# Mutating a nanobody against an ABM domain-containing protein

The target is an ABM domain-containing protein from the Terrabacteria group.

Target sequence: MQNGLTVELVTFKLNEGADEAAFLQAADAVMADTRQLPGYVRRELLKGDDGQWIDVVHWRSRADALAAAELFNTLPSAQAFGSFLDFTSLTMLHPVQALVWDN

Starting nanobody, numbered sequentially along the chain: QVQLQESGGGLVQAGDSLRLSCTTSGSELPPLAMGWFRQAPGEEREFGASIISRGFTYYADSVKGRFTISRDNAKNTVYLQMNSLKAEDTAVYYCAAGDDFRGVRPERFDYWGQGTQVTVSS

A model of the two together, with the target as the first chain:
């Protein structure tokens, strides 16, 4: 069994009336900062049905993900990104990859 | 197993401030989600405030603007600063924690403290 990455899985909707283009620009800005954090592997921002968004971040470990989250609080880019989110809709999980299939 | 201990409750007068503390133990890493709930006699336990990974905070409408949740991971402590207290804030205040965050309903939190009494006299 291979040790899998920790996947930070955040689901949410945007605040009522949010500008999607502005949100995506804020997401680009926070991505540049996030990729610099220890343990970062990759990130995807997904647009789902019914206004649902899914932010998927792969970290080497849960400890890395949680440490990054503490640094996240100090980043203006993260604060701008977070300002678009309806927190009443938010969920956050950190499952570990059990099996991975590539190519 | 995560264990939670509240402190800082007491008797105060309306308009006063009070800061509650919740210390965690039994884990090397801070819980992903922490929250404060309260329960008045004869009522259901109700959500007050939460702080989760990435610094997201959420407040019930009844306390928004008056209460502030914060976290000091170096001290394994979450705080609830309660300003402009009202008689209706009288309750037992419970600290809660979760390994995940799936909303602010009590059943979504995995660990609970024993509670600390806050009484606000008019």
């Amino acid at each position: 069994m291979q040790n899998g990455l920790t996947v930070e899985l955040v689901t949410f909707k945007l605040n009522e009336g949010a500008d999607e283009a502005a949100f995506l620009q804020a997401a680009d800005a926070v991505m540049a900062d996030t990729r610099q954090l220890p343990g970062y592997v990759r990130r995807e921002l997904l647009k789902g049905d019914d206004g649902q968004w899914i932010d998927v971040v792969h970290w080497r470990s849960r400890a890395d993900a949680l440490a990054a989250a503490e640094l996240f609080n100090t980043l203006p880019s993260a604060q701008a990104f977070g300002s678009f989110l309806d927190f009443t809709s938010l969920t956050m999980l950190h499952p570990v990859q059990a099996l991975v299939w590539d190519n | 197993q995560v264990q939670l201990q509240e402190s800082g409750g007491g008797l105060v007068q309306a308009g006063d401030s009070l800061r509650l503390s919740c210390t965690t133990s039994g884990s090397e890493l801070p819980p992903l989600a922490m929250g404060w709930f309260r329960q008045a006699p004869g009522e259901e336990r109700e959500f007050g405030a939460s702080i989760i990974s990435r610094g997201f905070t959420y407040y019930a409408d009844s306390v928004k603007g008056r209460f502030t949740i914060s976290r000091d991971n170096a001290k394994n402590t979450v705080y609830l600063q309660m300003n402009s207290l009202k008689a209706e804030d009288t309750a037992v205040y419970y600290c809660a924690a979760g390994d995940d965050f799936r909303g602010v309903r009590p059943e979504r939190f995995d660990y609970w403290g024993q509670g600390t009494q806050v009484t606000v006299s008019s």

All structures and changes in binding described here are computational predictions, and none has been checked by experiment.

## Round 1: R54D, G55D, F56S and F101W

In the nanobody's CDR2, R54 forms salt bridges with target E8 and D55 and lies against F72 and M92. Binder G55 makes a backbone hydrogen bond to target N73, and binder F56 touches target L85, F87, L90 and M92. In CDR3, F101 contacts target L90 and M92.

With all four mutated, the variant ranks far worse, so the starting sequence remains the working design. No reliable pose emerges. Reversing a charge beside acidic residues and removing an aromatic ring could both hurt, but their effects cannot be separated.

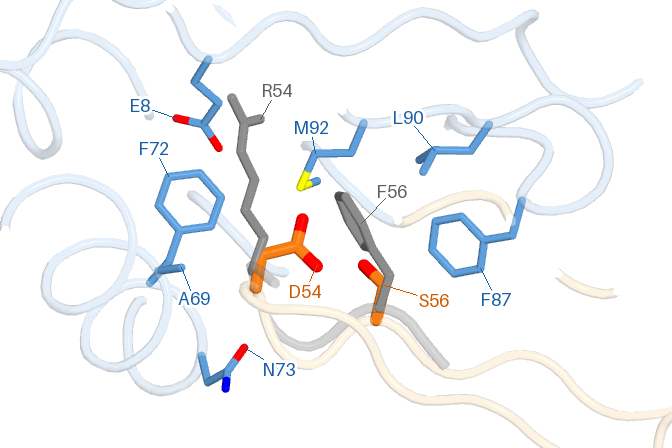
R54D and F56S laid onto the earlier pose, with old side chains in gray, new ones in orange and target residues, including E8, F72, F87 and M92, in blue. Only one of the repeated predictions is pictured each time, with dashes for its possible hydrogen bonds; the description keeps to bonds found in a majority of the models.

## Round 2: F101P

Binder F101 rests its ring on target L90, while its backbone hydrogen-bonds to that of target M92. Proline is predicted to diminish binding sharply, and the nanobody cannot be placed with confidence. Proline has neither an aromatic ring nor a backbone NH, so it may disrupt both interactions.

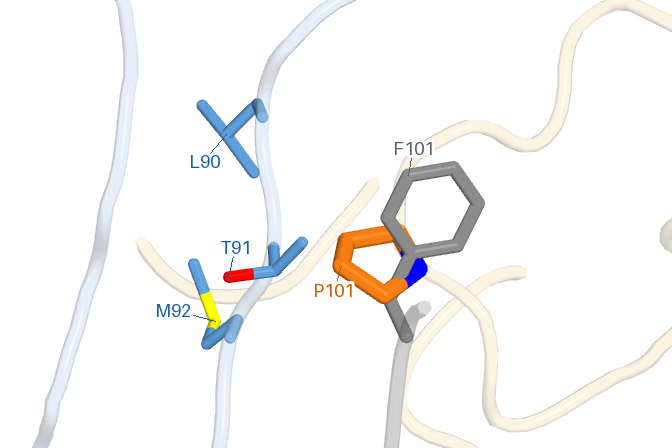
F101P beside target L90, T91 and M92.

## Round 3: G103T

G103 in CDR3 only grazes target L90. Threonine comes out far behind in the prediction, with no dependable pose. So small a contact does not explain the loss, but the loop may need glycine's flexibility or small size.

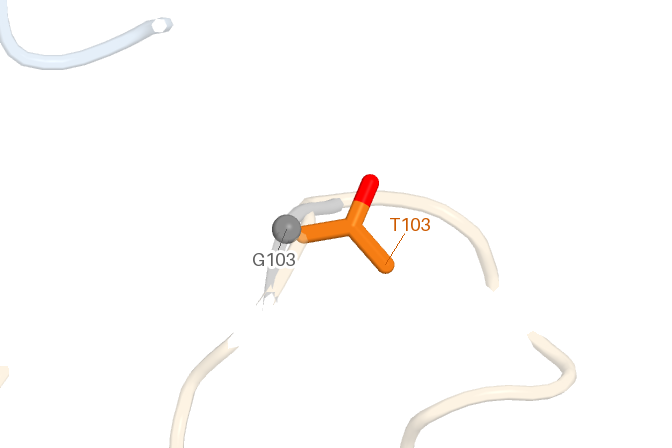
G103T, with no target residue near enough to draw.

## Round 4: F101I

Isoleucine puts a branched aliphatic group where binder F101 meets target L90 and M92. The predicted effect is strongly negative, and the binding mode becomes uncertain. Hydrophobicity alone seems insufficient: the site may need a flat ring, or branching near the backbone may disturb the loop.

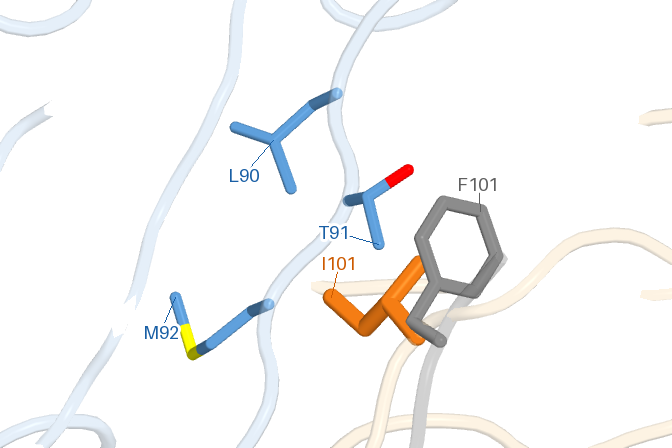
F101I beside target L90, T91 and M92.

## Round 5: R108N

R108 in CDR3 has no lasting contact with the target. Asparagine ranks about the same and is not kept. It makes no steady contact either, which probably explains the indifference.

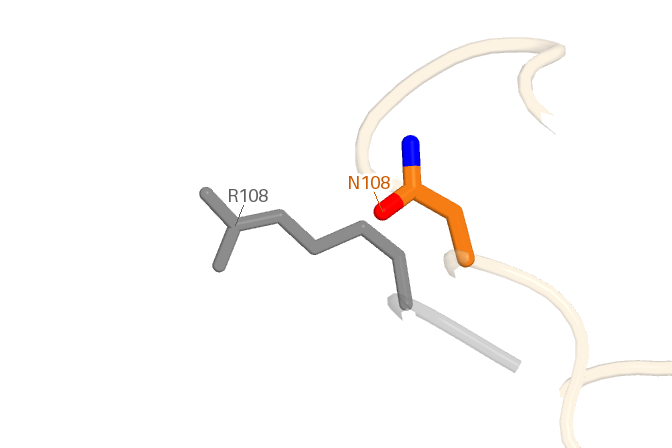
R108N, with no target residue within drawing range.

## Round 6: R54V

Binder R54 pairs with target E8 and D55, but it also sits near the like charge of target R43 and against nonpolar F72 and M92. Valine leaves the prediction essentially unchanged, so arginine stays.

Valine touches target A69, F72 and M92 and makes a backbone hydrogen bond to N73. Binder Y58 and D100 gain hydrogen bonds to the target backbone, while binder S53 and F56 lose target M92. The salt bridges appear dispensable, perhaps because repulsion and the cost of burying a charge offset them.

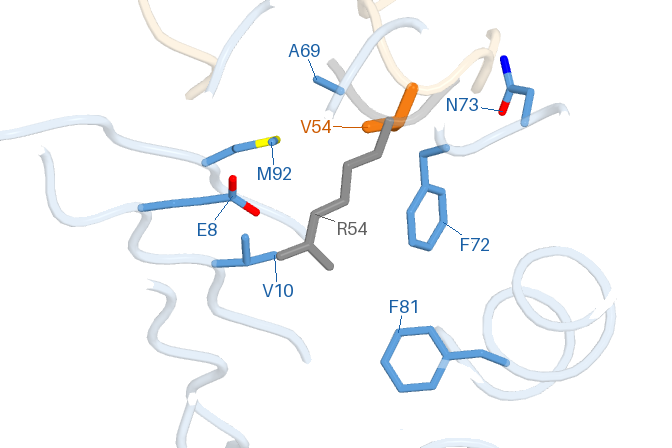
R54V among target E8, A69, F72, N73 and M92.

## Round 7: R54W

Tryptophan replaces the same arginine, with its salt bridges and its contacts with target F72 and M92. This variant ranks better and becomes the working design.

W54 keeps target F72 and M92 and adds V10, A69 and F81. Nearby, binder Y58 gains a hydrogen bond to the backbone of target F87, and binder F56 loses target M92. The broad indole ring probably fills a largely hydrophobic pocket more fully than valine can.

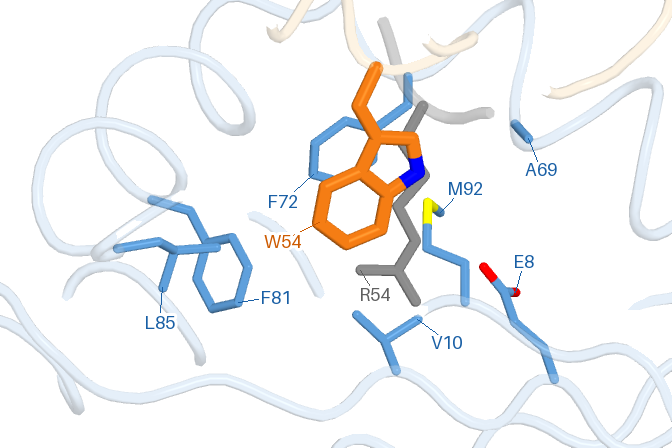
R54W among target V10, A69, F72, F81 and M92.

## Round 8: F101Y

This mutation adds a hydroxyl to binder F101, the partner of target L90 and M92. The predicted effect is neutral, and phenylalanine is retained. Tyrosine preserves both the packing and the backbone hydrogen bond. Set against proline and isoleucine, it suggests that the aromatic ring is what matters.

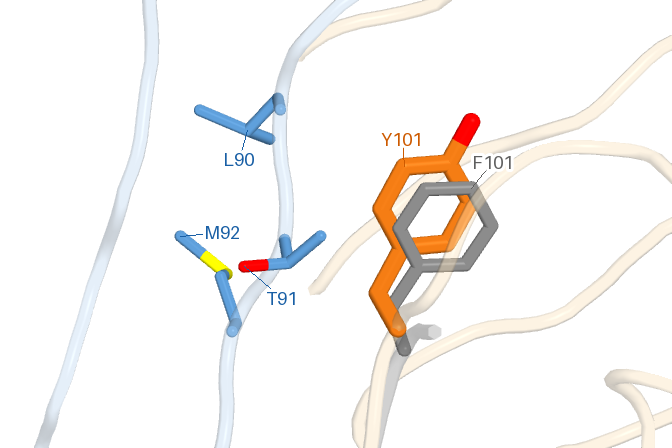
F101Y beside target L90, T91 and M92.

## Round 9: R102F

R102 in CDR3 lies against target L93. Phenylalanine ranks worse than the working design. Its ring contacts target T91 instead, and binder Y58 trades its contacts with target F87 for T88. Losing L93 may contribute, as may the rearrangement in CDR2.

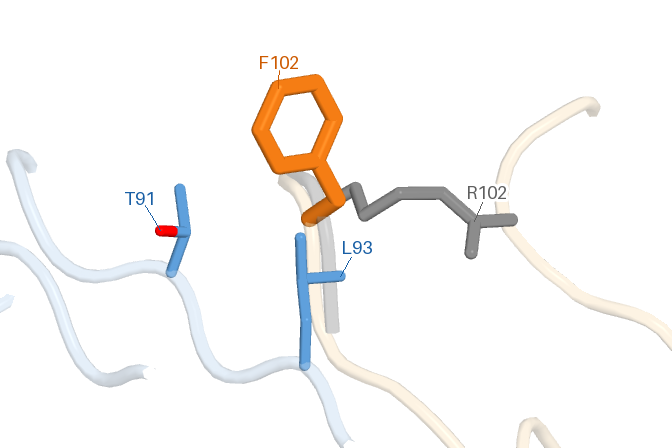
R102F near target T91 and L93.

## Round 10: L29F, F56Y, Y58K and D100E

L29 in CDR1 touches the target helix at A63 and L66. Binder F56 covers target F87 and L90, binder Y58 bonds to the backbone of target F87, and binder D100 touches target L93 and hydrogen-bonds to H94. Together, the mutations are predicted to diminish binding and are dropped.

F29 adds target R62, but Y56 loses target L90, K58 merely brushes target T88, and E100 loses the bonds to target H94. The losses plausibly outweigh the gain, though no single mutation can be blamed.

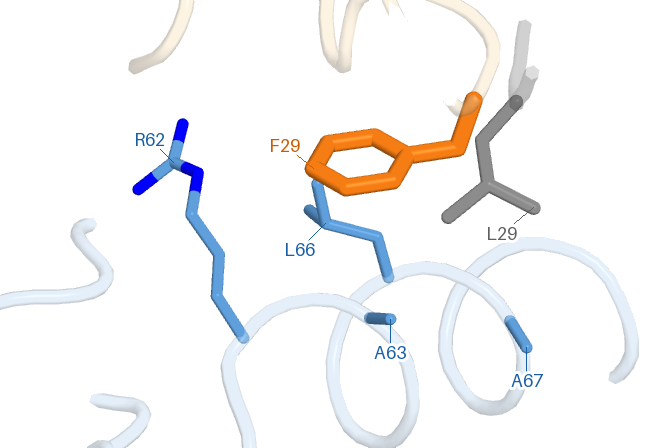
L29F beside target R62, A63, L66 and A67.

## Round 11: G55L

G55 in CDR2 now makes only glancing contact with target N73. Leucine comes out behind in the prediction. It adds no real contact, while neighboring binder W54 loses target V10 and F81. The extra bulk may reshape the loop and partly unseat the tryptophan.

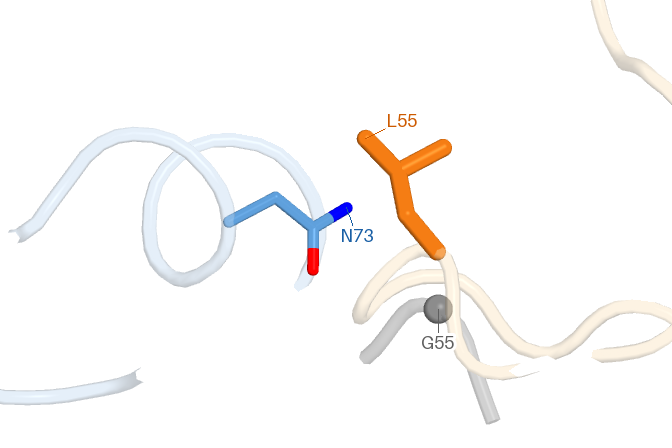
G55L near target N73.

## Round 12: D100R

Binder D100 rests on target L93 and hydrogen-bonds to both the backbone and side chain of target H94. The predicted effect of arginine is negative. It keeps L93 but loses the H94 bonds, probably because it cannot accept hydrogen bonds as a carboxylate does. New packing by binder I52 and F101 on target F87 apparently does not compensate.

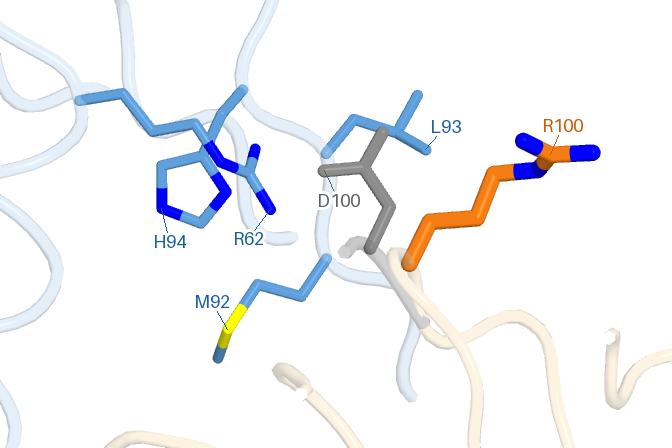
D100R among target R62, M92, L93 and H94.

## Round 13: L32Y, G55K, F101H and R102W

L32 in CDR1 contacts target L66, M92 and H94, and binder G55 skims target N73. Binder F101 and R102 lie along target L90, M92 and L93. The combination ranks far worse and yields no trustworthy pose. Positions 55, 101 and 102 have each been sensitive alone, so several mutations may contribute.

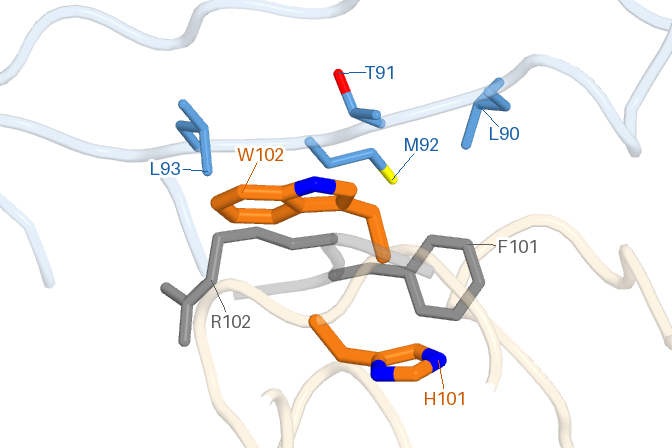
R102W and F101H laid onto the earlier pose, beside target L90, T91, M92 and L93.

## Round 14: R102N

Asparagine puts a short, neutral amide where binder R102 touches target L93. It is predicted to boost binding and joins R54W in the working design.

N102 still contacts L93, and binder D99 gains a backbone hydrogen bond to target H94. A smaller, uncharged polar side chain may let CDR3 settle against the target more easily than arginine or phenylalanine does.

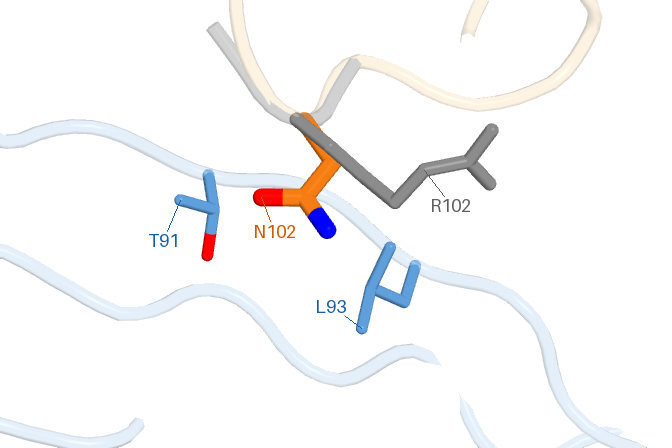
R102N near target T91 and L93.

## Round 15: N102Q

Glutamine lengthens binder N102, which sits on target L93, by one methylene. The two rank about level, so asparagine stays. The L93 contact persists, suggesting that a neutral amide matters more than its exact length.

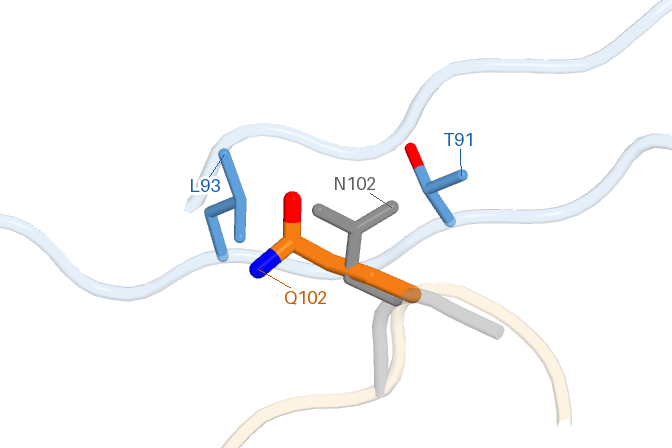
N102Q near target T91 and L93.

## Round 16: P30R, F56Y, Y58D and F101Y

P30 in CDR1 touches target E70. Binder F56 and Y58 both contact target F87, with F56 also reaching L90, and binder F101 pairs with the backbone of target M92. The variant comes out ahead in the prediction, and all four mutations enter the working design.

R30 forms a salt bridge and a backbone hydrogen bond with target E70. Y101 keeps its backbone bond and contacts target L90, Y56 retains only target F87, and D58 has no stable partner. Elsewhere, binder D99 gains a salt bridge to target R62, binder W54 exchanges target V10 for F87, and binder L29 and L32 lose target L66. The new charge pairs are a plausible source of the gain, but no mutation is isolated as its cause, and F101Y alone was neutral earlier.

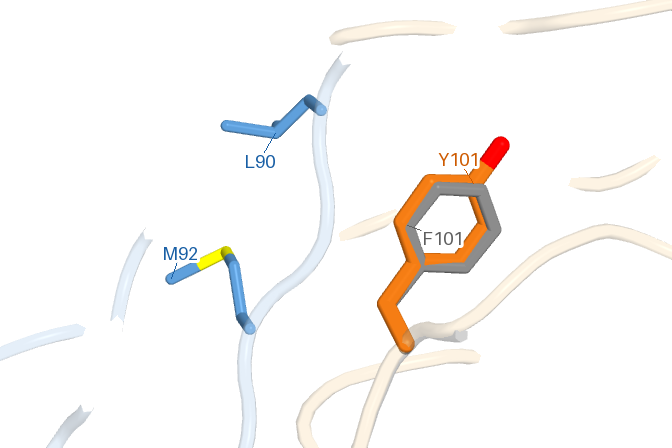
F101Y beside target L90 and M92.

## Round 17: S53V

S53 in CDR2 sits against target A69. Valine ranks worse. It keeps A69, adds target E70 and makes a backbone hydrogen bond to target N73, so the contacts do not explain the result.

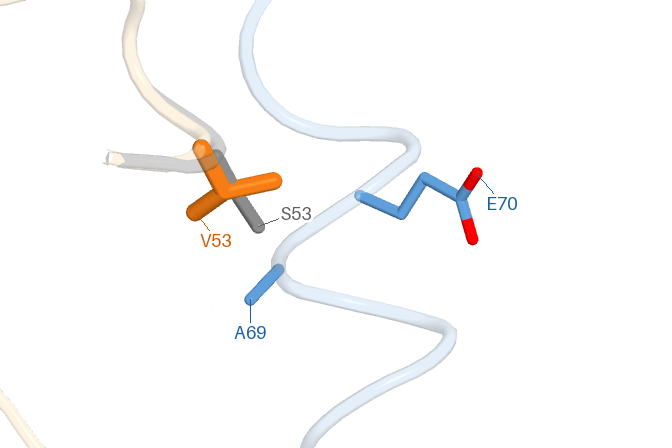
S53V near target A69 and E70.

## Round 18: D100S

Serine shortens and neutralizes binder D100, which touches target L93 and hydrogen-bonds to H94. The predicted effect is strongly negative, and aspartate stays.

S100 keeps L93 but loses the bonds to H94, and binder D99 loses its own bond there too. Along with round 12, this suggests that aspartate anchors this stretch of CDR3.

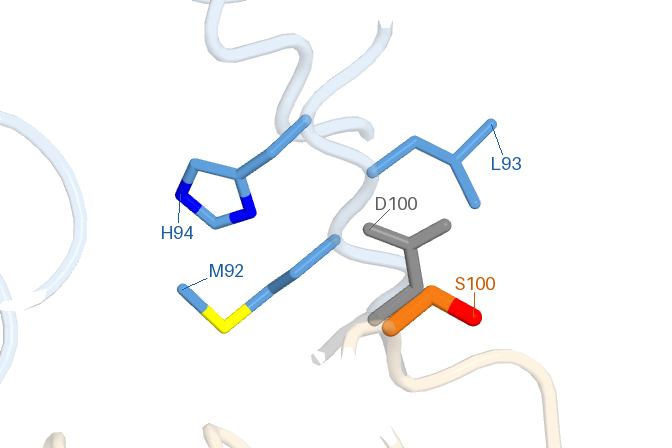
D100S beside target M92, L93 and H94.

## The final design and what the target favors

The best design is the one from round 16, which carries P30R, R54W, F56Y, Y58D, F101Y and R102N. It ranks far better than the start, and its interface is predicted with confidence.

Final sequence: QVQLQESGGGLVQAGDSLRLSCTTSGSELRPLAMGWFRQAPGEEREFGASIISWGYTDYADSVKGRFTISRDNAKNTVYLQMNSLKAEDTAVYYCAAGDDYNGVRPERFDYWGQGTQVTVSS

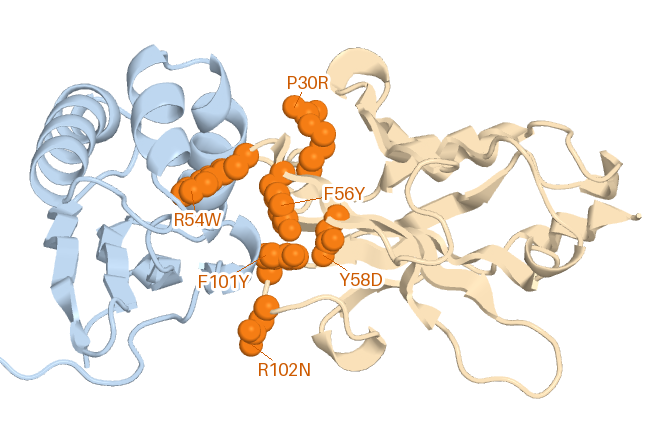
The final complex, with the target in pale blue, the nanobody in pale orange and side chains that differ from the start as orange spheres.

In CDR2, the predictions favor a large aromatic residue at position 54, lying among target A69, F72, F81, F87 and M92. In CDR3, they favor aspartate at 100 to bond with target H94, phenylalanine or tyrosine at 101 against target L90 and M92, and a neutral amide at 102. Binder R30 and D99 complement the charges of target E70 and R62, although the evidence for these pairs comes only from a combined change.

The predictions argue against proline or isoleucine at binder position 101, arginine or serine at 100, and phenylalanine at 102. They also favor keeping binder S53, G55 and G103 small, since the bulkier residue tried at each ranks worse.